# Shaping a minibinder for an IS110-like transposase domain

A tryptophan on a target helix marks this binding site, beside loops that present leucines, a proline and glutamates. The target is an IS110-like transposase N-terminal domain-containing protein from Hyphomicrobiales, and the binder has 66 residues. Every structure and binding effect here is computed, not measured.

Target sequence: MDYYAGIDVSLELSSVCVIDATGQIVREAKVASEPEALIAFLTELELPLTRIGLEAGPLSQWLYAGLAKAGYDVVLLETRHVKAALSAMIVKTDRRDARGIAHLLRMGWLRGDNQGEIQRQSG

Starting binder: SYEALLAELFRLFQQIMEAVTDPRRFERVERQVLAAIARVPPRKRGGLYRNAAFYREQHEEWLRRQ

Backbone model:
């Protein structure tokens, strides 16, 4: 089964939401905004993460680099793209929180063209 | 206030990211970043120092390629 993680990065703590392919929330947590903490949390899940998304920002580049080096399929999401995509969803939510990001990844609404992800990973 | 300090830190981290390819600006902004981190409660400084170090390494990598 495919799993998706959305990460809402803040200066001290990042909110992480993991959902399955049906949109059910499997795990939610606040994790220190550091690569090692995020990697430890994601590793402990023992889930096949299909994709991880975080909004682009000064902390996010550091976090992205660590997650990518650890082998995760991670994308940086441009803030305006996240806002526009959330506004276009049939079930309207204006939140740019971790849940919204995870759903955008699950539904295939965003591409990771800002930092090395141009196409969907299938293939 | 603590809120104001966090906002200042976010701005400074944006500025240091932008300064990675500008040696004079990088030195100035890095000093400002480190000074602002020192005003945060000690238990919260570790991750902030590591984020600053990430940009220092990016800057040093850029310098090696010149």
């Amino acid at each position: 089964m495919d799993y998706y993680a959305g990460i809402d990065v803040s200066l001290e703590l990042s909110s992480v939401c993991v959902i399955d392919a049906t949109g059910q929330i499997v795990r939610e947590a606040k994790v220190a905004s550091e690569p090692e903490a995020l990697i430890a949390f994601l590793t402990e899940l023992e889930l096949p993460l299909t994709r991880i998304g975080l909004e682009a920002g000064p902390l996010s580049q550091w976090l992205y680099a660590g997650l990518a080096k650890a082998g995760y399929d991670v994308v940086l999401l441009e803030t305006r793209h996240v806002k526009a995509a959330l506004s276009a969803m049939i079930v309207k939510t204006d939140r740019r929180d971790a849940r919204g990001i995870a759903h955008l990844l699950r539904m295939g609404w965003l591409r990771g063209d800002n930092q090395g992800e141009i196409q969907r990973q299938s293939g | 206030s603590y809120e104001a300090l966090l906002a200042e830190l976010f701005r400074l981290f944006q500025q240091i990211m932008e300064a990675v390819t500008d040696p004079r600006r990088f030195e100035r902004v890095e000093r400002q970043v480190l000074a602002a981190i020192a005003r945060v409660p000690p238990r919260k400084r570790g991750g902030l120092y590591r984020n600053a170090a990430f940009y220092r390494e990016q800057h040093e990598e850029w310098l090696r390629r010149q």

The binder meets the target through its first and third helices. Each candidate carries one binder mutation and is compared with the parent, the best design so far.

## Met17Leu

Can leucine stand in for methionine in helix 1? The candidate is predicted to bind worse. Met17 rests against the target's Gln61, whereas the leucine version has no reliable placement. A branched side chain may lack methionine's reach and flexibility.

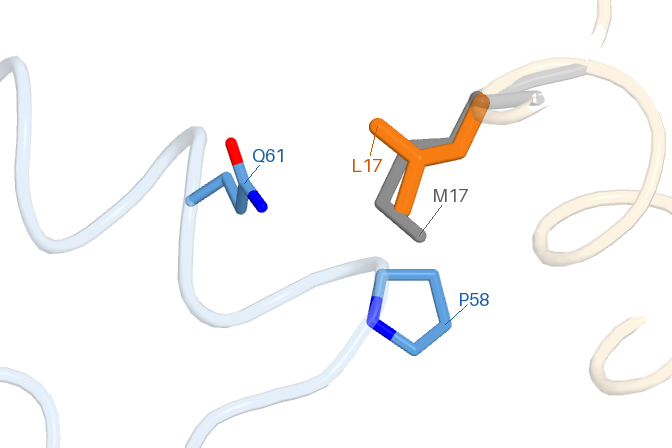
Met17Leu overlaid on the parent's pose near target Pro58 and Gln61, with the old side chain gray, the new orange and target residues blue. In every panel, a dashed line is a polar contact in that particular model; some don't hold up in repeat predictions, and the text doesn't count them.

## Leu48His

What does histidine do at position 48 in helix 3? It brings a large predicted gain, and this candidate becomes the parent. Both side chains touch the target's Leu11, while binder Tyr2 now also leans on target Glu12. A polar ring may suit this border between greasy and charged surface, though the contacts hardly explain so large an effect.

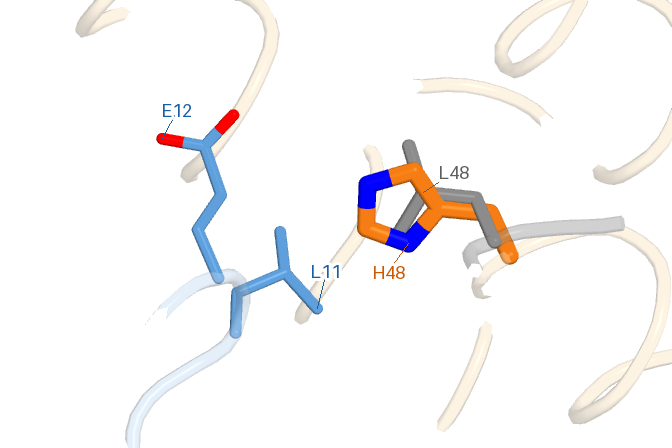
Leu48His beside target Leu11 and Glu12.

## Phe54Trp

How does a larger aromatic ring fare in helix 3? The mutation is predicted to be neutral, so Phe54 stays. Either ring lies against the target's Gln61, Trp62 and Ala65, suggesting that phenylalanine already covers the useful surface.

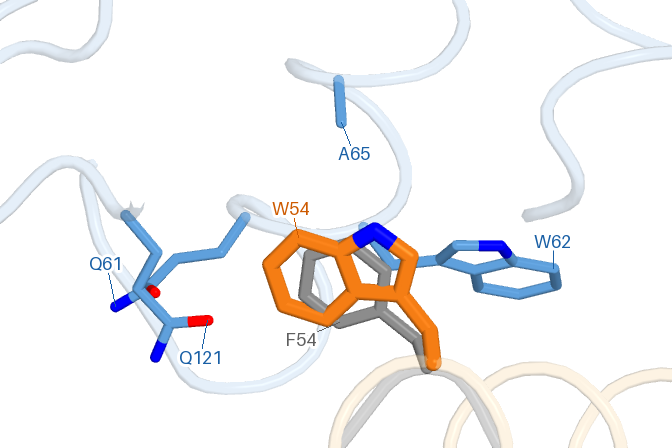
Phe54Trp with target Gln61, Trp62, Ala65 and Gln121.

## Phe13Asp

What if a ring in helix 1 becomes an acid? The result is a large predicted loss. Phe13 covers the target's Leu11 and Pro58; with aspartate, no dependable complex emerges. Burying a charge against these nonpolar residues is probably costly.

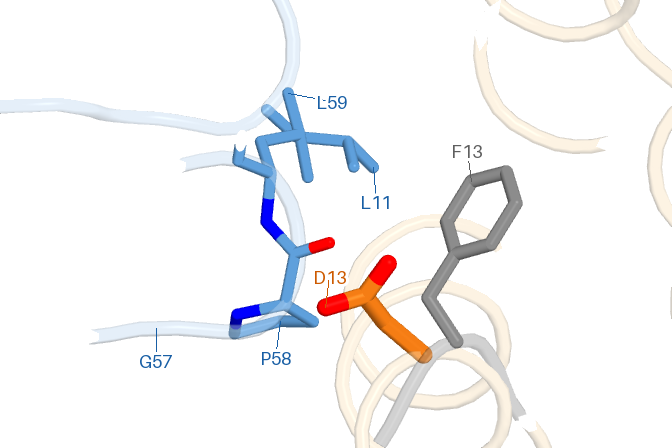
Phe13Asp overlaid on the parent's pose near target Leu11, Gly57, Pro58 and Leu59.

## Tyr55Thr

Does threonine serve in place of helix 3's Tyr55? This candidate is predicted to bind far more weakly. Tyr55 presses against the target's Pro58 and hydrogen-bonds to its backbone. Threonine leaves the binding arrangement uncertain, presumably because its hydroxyl cannot reach as far.

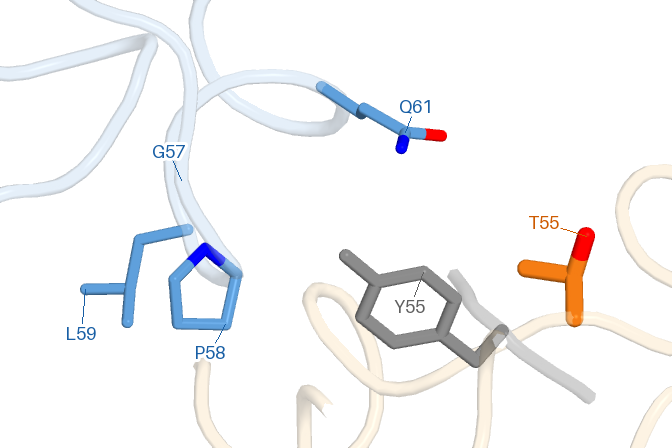
Tyr55Thr overlaid on the parent's pose near target Gly57, Pro58, Leu59 and Gln61.

## Arg50Glu

What follows from reversing a charge in helix 3? Binding is predicted to be worse. Arg50 forms salt bridges with the target's Glu34 and Glu36 and touches Trp62. Glutamate keeps only the Trp62 contact, and binder Met17 loses target Gln61. Repulsion between neighboring acids may contribute.

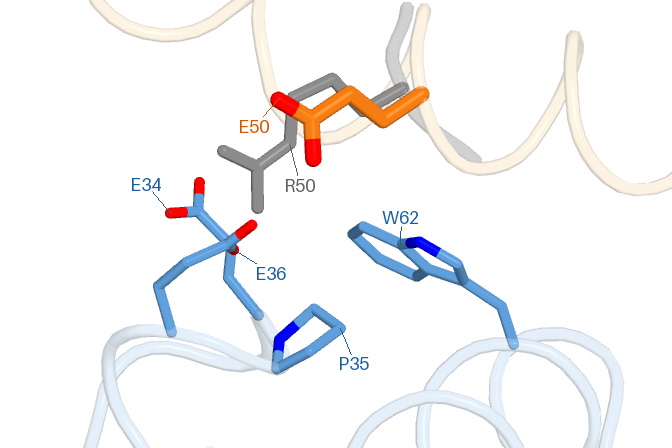
Arg50Glu with target Glu34, Pro35, Glu36 and Trp62.

## Asn51Gly

And if the next residue loses its side chain? The mutation is predicted to be strongly deleterious. Asn51 hydrogen-bonds to the backbone of target Pro58 and nestles against Leu59 and Trp62. Glycine has no side chain for either job, and the complex cannot be modelled with confidence.

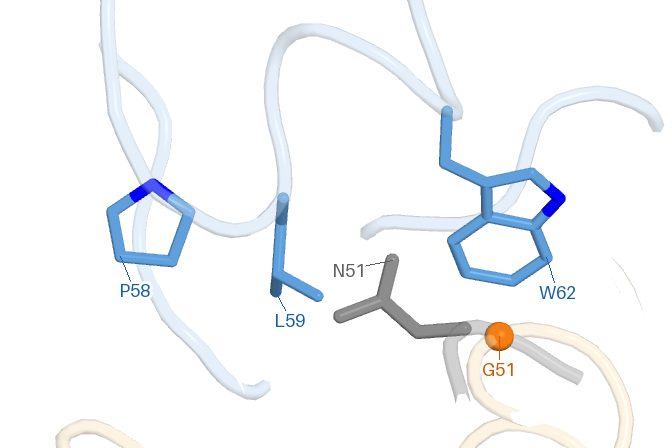
Asn51Gly with target Pro58, Leu59 and Trp62.

## Arg50Val

How does a small hydrophobic residue do at position 50? It gives a large predicted loss, with no trustworthy placement. Valine cannot reproduce arginine's salt bridges to target Glu34 and Glu36, but its branching close to the helix backbone may be the greater problem.

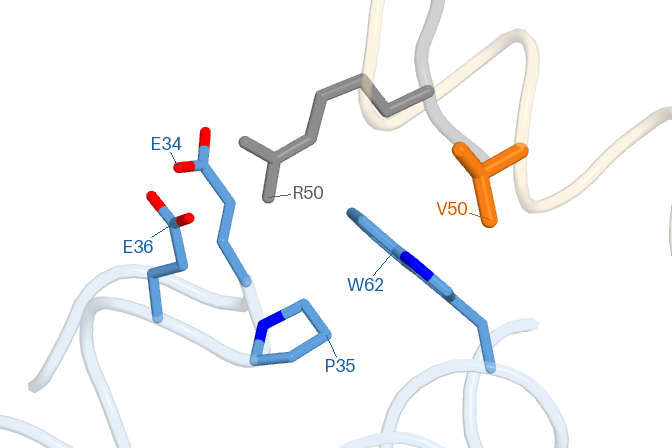
Arg50Val with target Glu34, Pro35, Glu36 and Trp62.

## Asn51Ser

Is serine a substitute for asparagine at position 51? The candidate is predicted to bind much worse, and its position on the target is unresolved. Though polar, serine is probably too short to reach the backbone of target Pro58 while filling the space by Leu59 and Trp62.

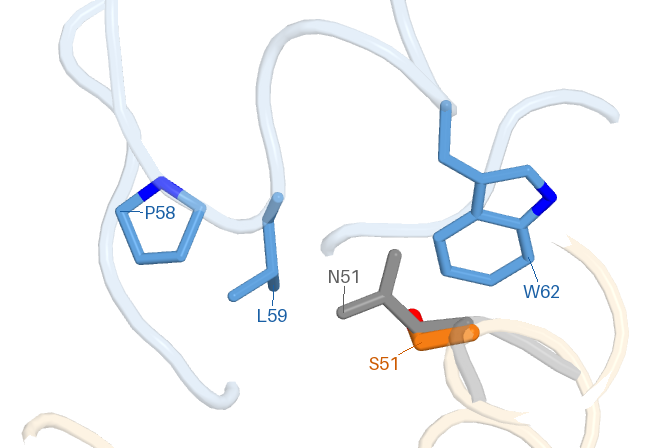
Asn51Ser overlaid on the parent's pose near target Pro58, Leu59 and Trp62.

## Tyr55Val

What happens with valine at position 55? A large loss is predicted, again without a convincing complex. Valine offers neither tyrosine's broad ring against target Pro58 nor its hydroxyl. Together with threonine, it suggests that short, branched side chains cannot span this gap.

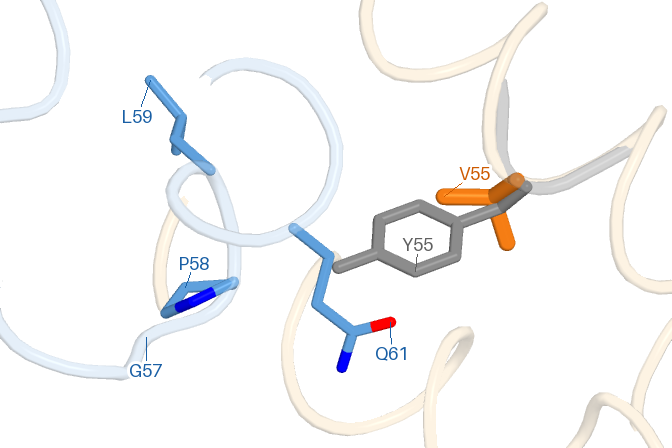
Tyr55Val overlaid on the parent's pose near target Gly57, Pro58, Leu59 and Gln61.

## Leu9Pro

What does proline do within helix 1? Binding is predicted to be far weaker. Leu9 sits against the target's Leu11, while the proline candidate finds no clear seat. Proline removes much of that nonpolar surface and probably distorts the helix too.

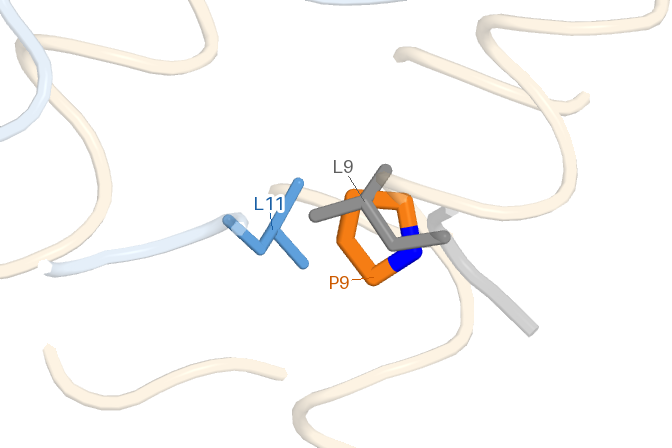
Leu9Pro overlaid on the parent's pose near target Leu11.

## Leu9Asp

How about aspartate at the same position? This is also predicted to be strongly deleterious, and the docking is unreliable. A carboxylate makes a poor partner for target Leu11. Both replacements are consistent with a need for a hydrophobic, helix-friendly residue.

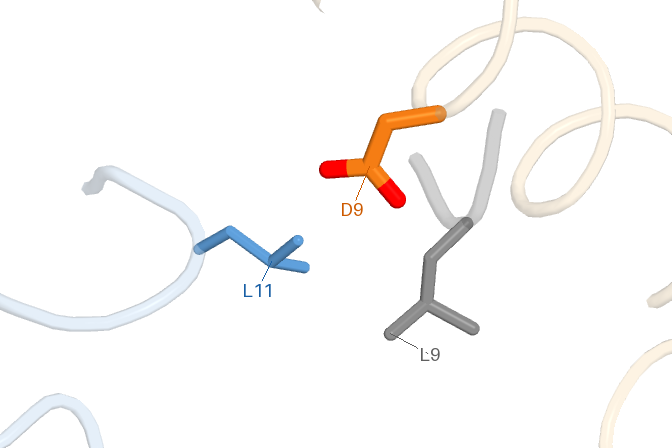
Leu9Asp overlaid on the parent's pose near target Leu11.

## Phe13Val

Can a smaller hydrophobic residue fill position 13? The candidate is predicted to bind much more weakly. Valine keeps phenylalanine's contact with target Pro58 but loses Leu11. Binder Asn51 and Tyr55 also lose, respectively, their hydrogen bond and packing with Pro58. Size therefore seems to matter alongside hydrophobicity.

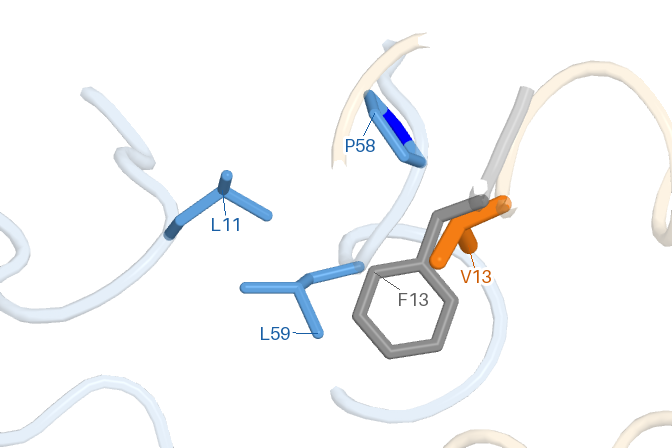
Phe13Val with target Leu11, Pro58 and Leu59.

## Lys44His

What comes of exchanging lysine for histidine in helix 3? The predicted loss is large. Lys44 makes a salt bridge with the target's Glu12. Histidine, shorter and mostly uncharged, is unlikely to sustain it, and no well-defined complex results.

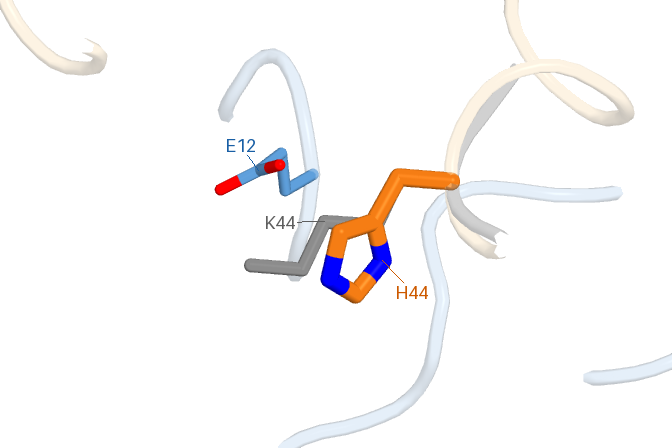
Lys44His overlaid on the parent's pose near target Glu12.

## Phe10Arg

How does arginine compare with phenylalanine at position 10 in helix 1? The candidate is predicted to bind more tightly and becomes the parent. Phe10 lies against target Pro58, whereas arginine only grazes Leu11, Pro58 and Leu59. Binder Phe13 switches from target Pro58 to Leu59, which binder Asn51 stops touching. Removing the ring may let its neighbors settle, but the contacts give no clear reason for the gain.

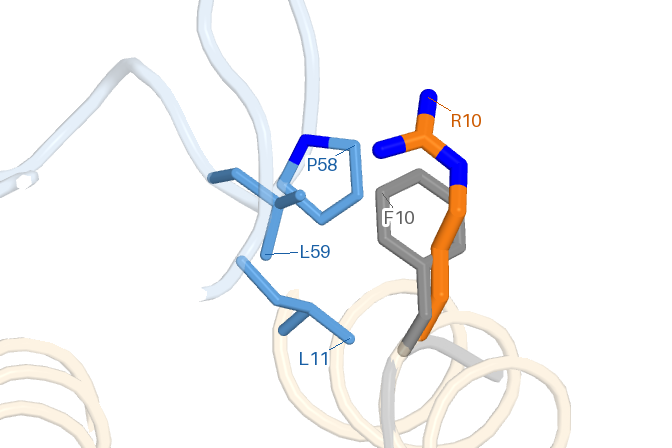
Phe10Arg with target Leu11, Pro58 and Leu59.

## Arg50Gly

What if position 50 has no side chain? The mutation is predicted to be beneficial and is carried forward. Glycine gives up the salt bridges to target Glu34 and Glu36 and just brushes Trp62, so those bridges appear dispensable in this parent. Glycine avoids glutamate's charge and valine's branching, although those were tested before Arg10 arrived. The contacts leave the gain itself unexplained.

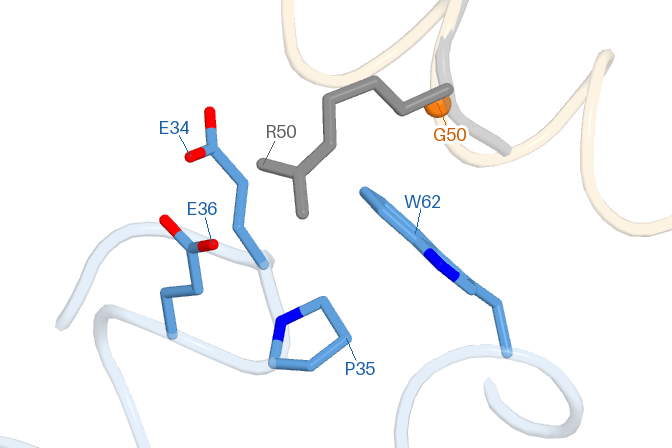
Arg50Gly with target Glu34, Pro35, Glu36 and Trp62.

## Tyr2Trp

Can tryptophan take over from tyrosine at the start of helix 1? Binding is predicted to be far worse. Tyr2 both leans on the target's Glu12 and hydrogen-bonds to it, while the tryptophan candidate has no credible placement. The bulkier ring lacks a hydroxyl and probably cannot match that geometry.

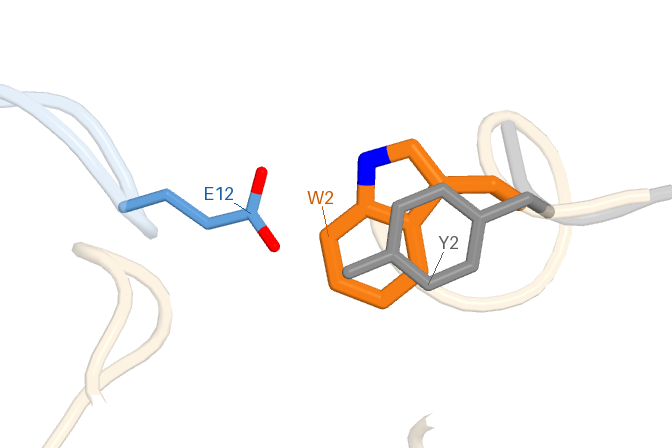
Tyr2Trp overlaid on the parent's pose near target Glu12.

## Asn51Tyr

How does a large side chain fare at position 51? It brings a predicted loss. Tyrosine keeps target Trp62, adds Ser33 and Leu59, and moves the backbone hydrogen bond from Pro58 to Leu59. Meanwhile, binder Tyr2, Leu6 and Met17 lose their packing against target Glu12, Leu11 and Gln61, respectively. The ring may pry helix 1 away, trading wider fit for local contacts.

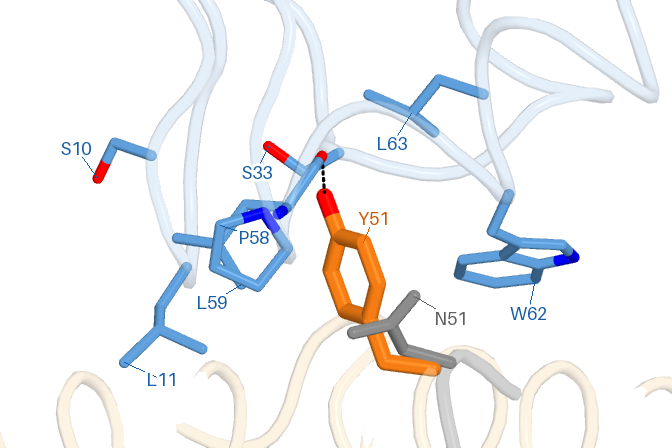
Asn51Tyr with target Ser10, Leu11, Ser33, Pro58, Leu59, Trp62 and Leu63.

## The resulting design and its interface

The best design carries Phe10Arg + Leu48His + Arg50Gly. It is predicted to bind far better than the starting binder, with a confidently modelled interface.

Final binder: SYEALLAELRRLFQQIMEAVTDPRRFERVERQVLAAIARVPPRKRGGHYGNAAFYREQHEEWLRRQ

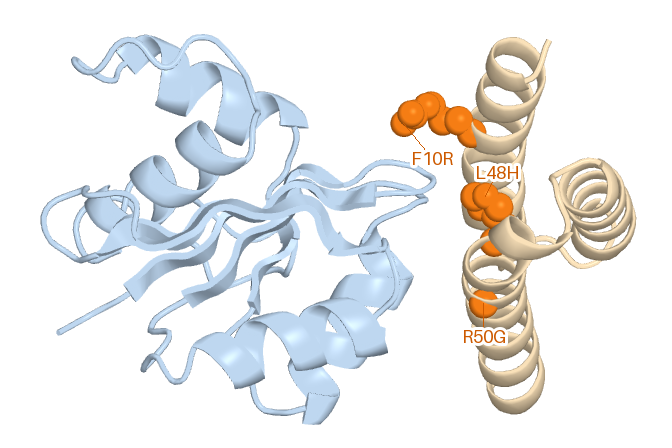
The final complex, with the target pale blue, the binder pale orange and the mutated side chains as orange spheres.

The predictions favor nonpolar cover for the target's Leu11, supplied by binder Leu6, Leu9 and the large ring of Phe13, with polar Arg10 and His48 alongside. At the target's Glu12, they favor tyrosine at binder position 2 and lysine at 44, although the lysine's salt bridge is not seen in the final model.

Around the target's Pro58, they favor side chains of the proper length to hydrogen-bond to the backbone: binder Asn51 and Tyr55. Flexible Met17 reaches target Gly57, Pro58 and Gln61, and an aromatic ring at 54 covers target Gln61, Trp62 and Ala65. Glycine does best among the residues tried at binder position 50.

The binder changes to avoid, by these predictions, are acids at 9, 13 or 50, proline at 9, short branched residues at 13, 50 or 55, and either shrinking or enlarging Asn51.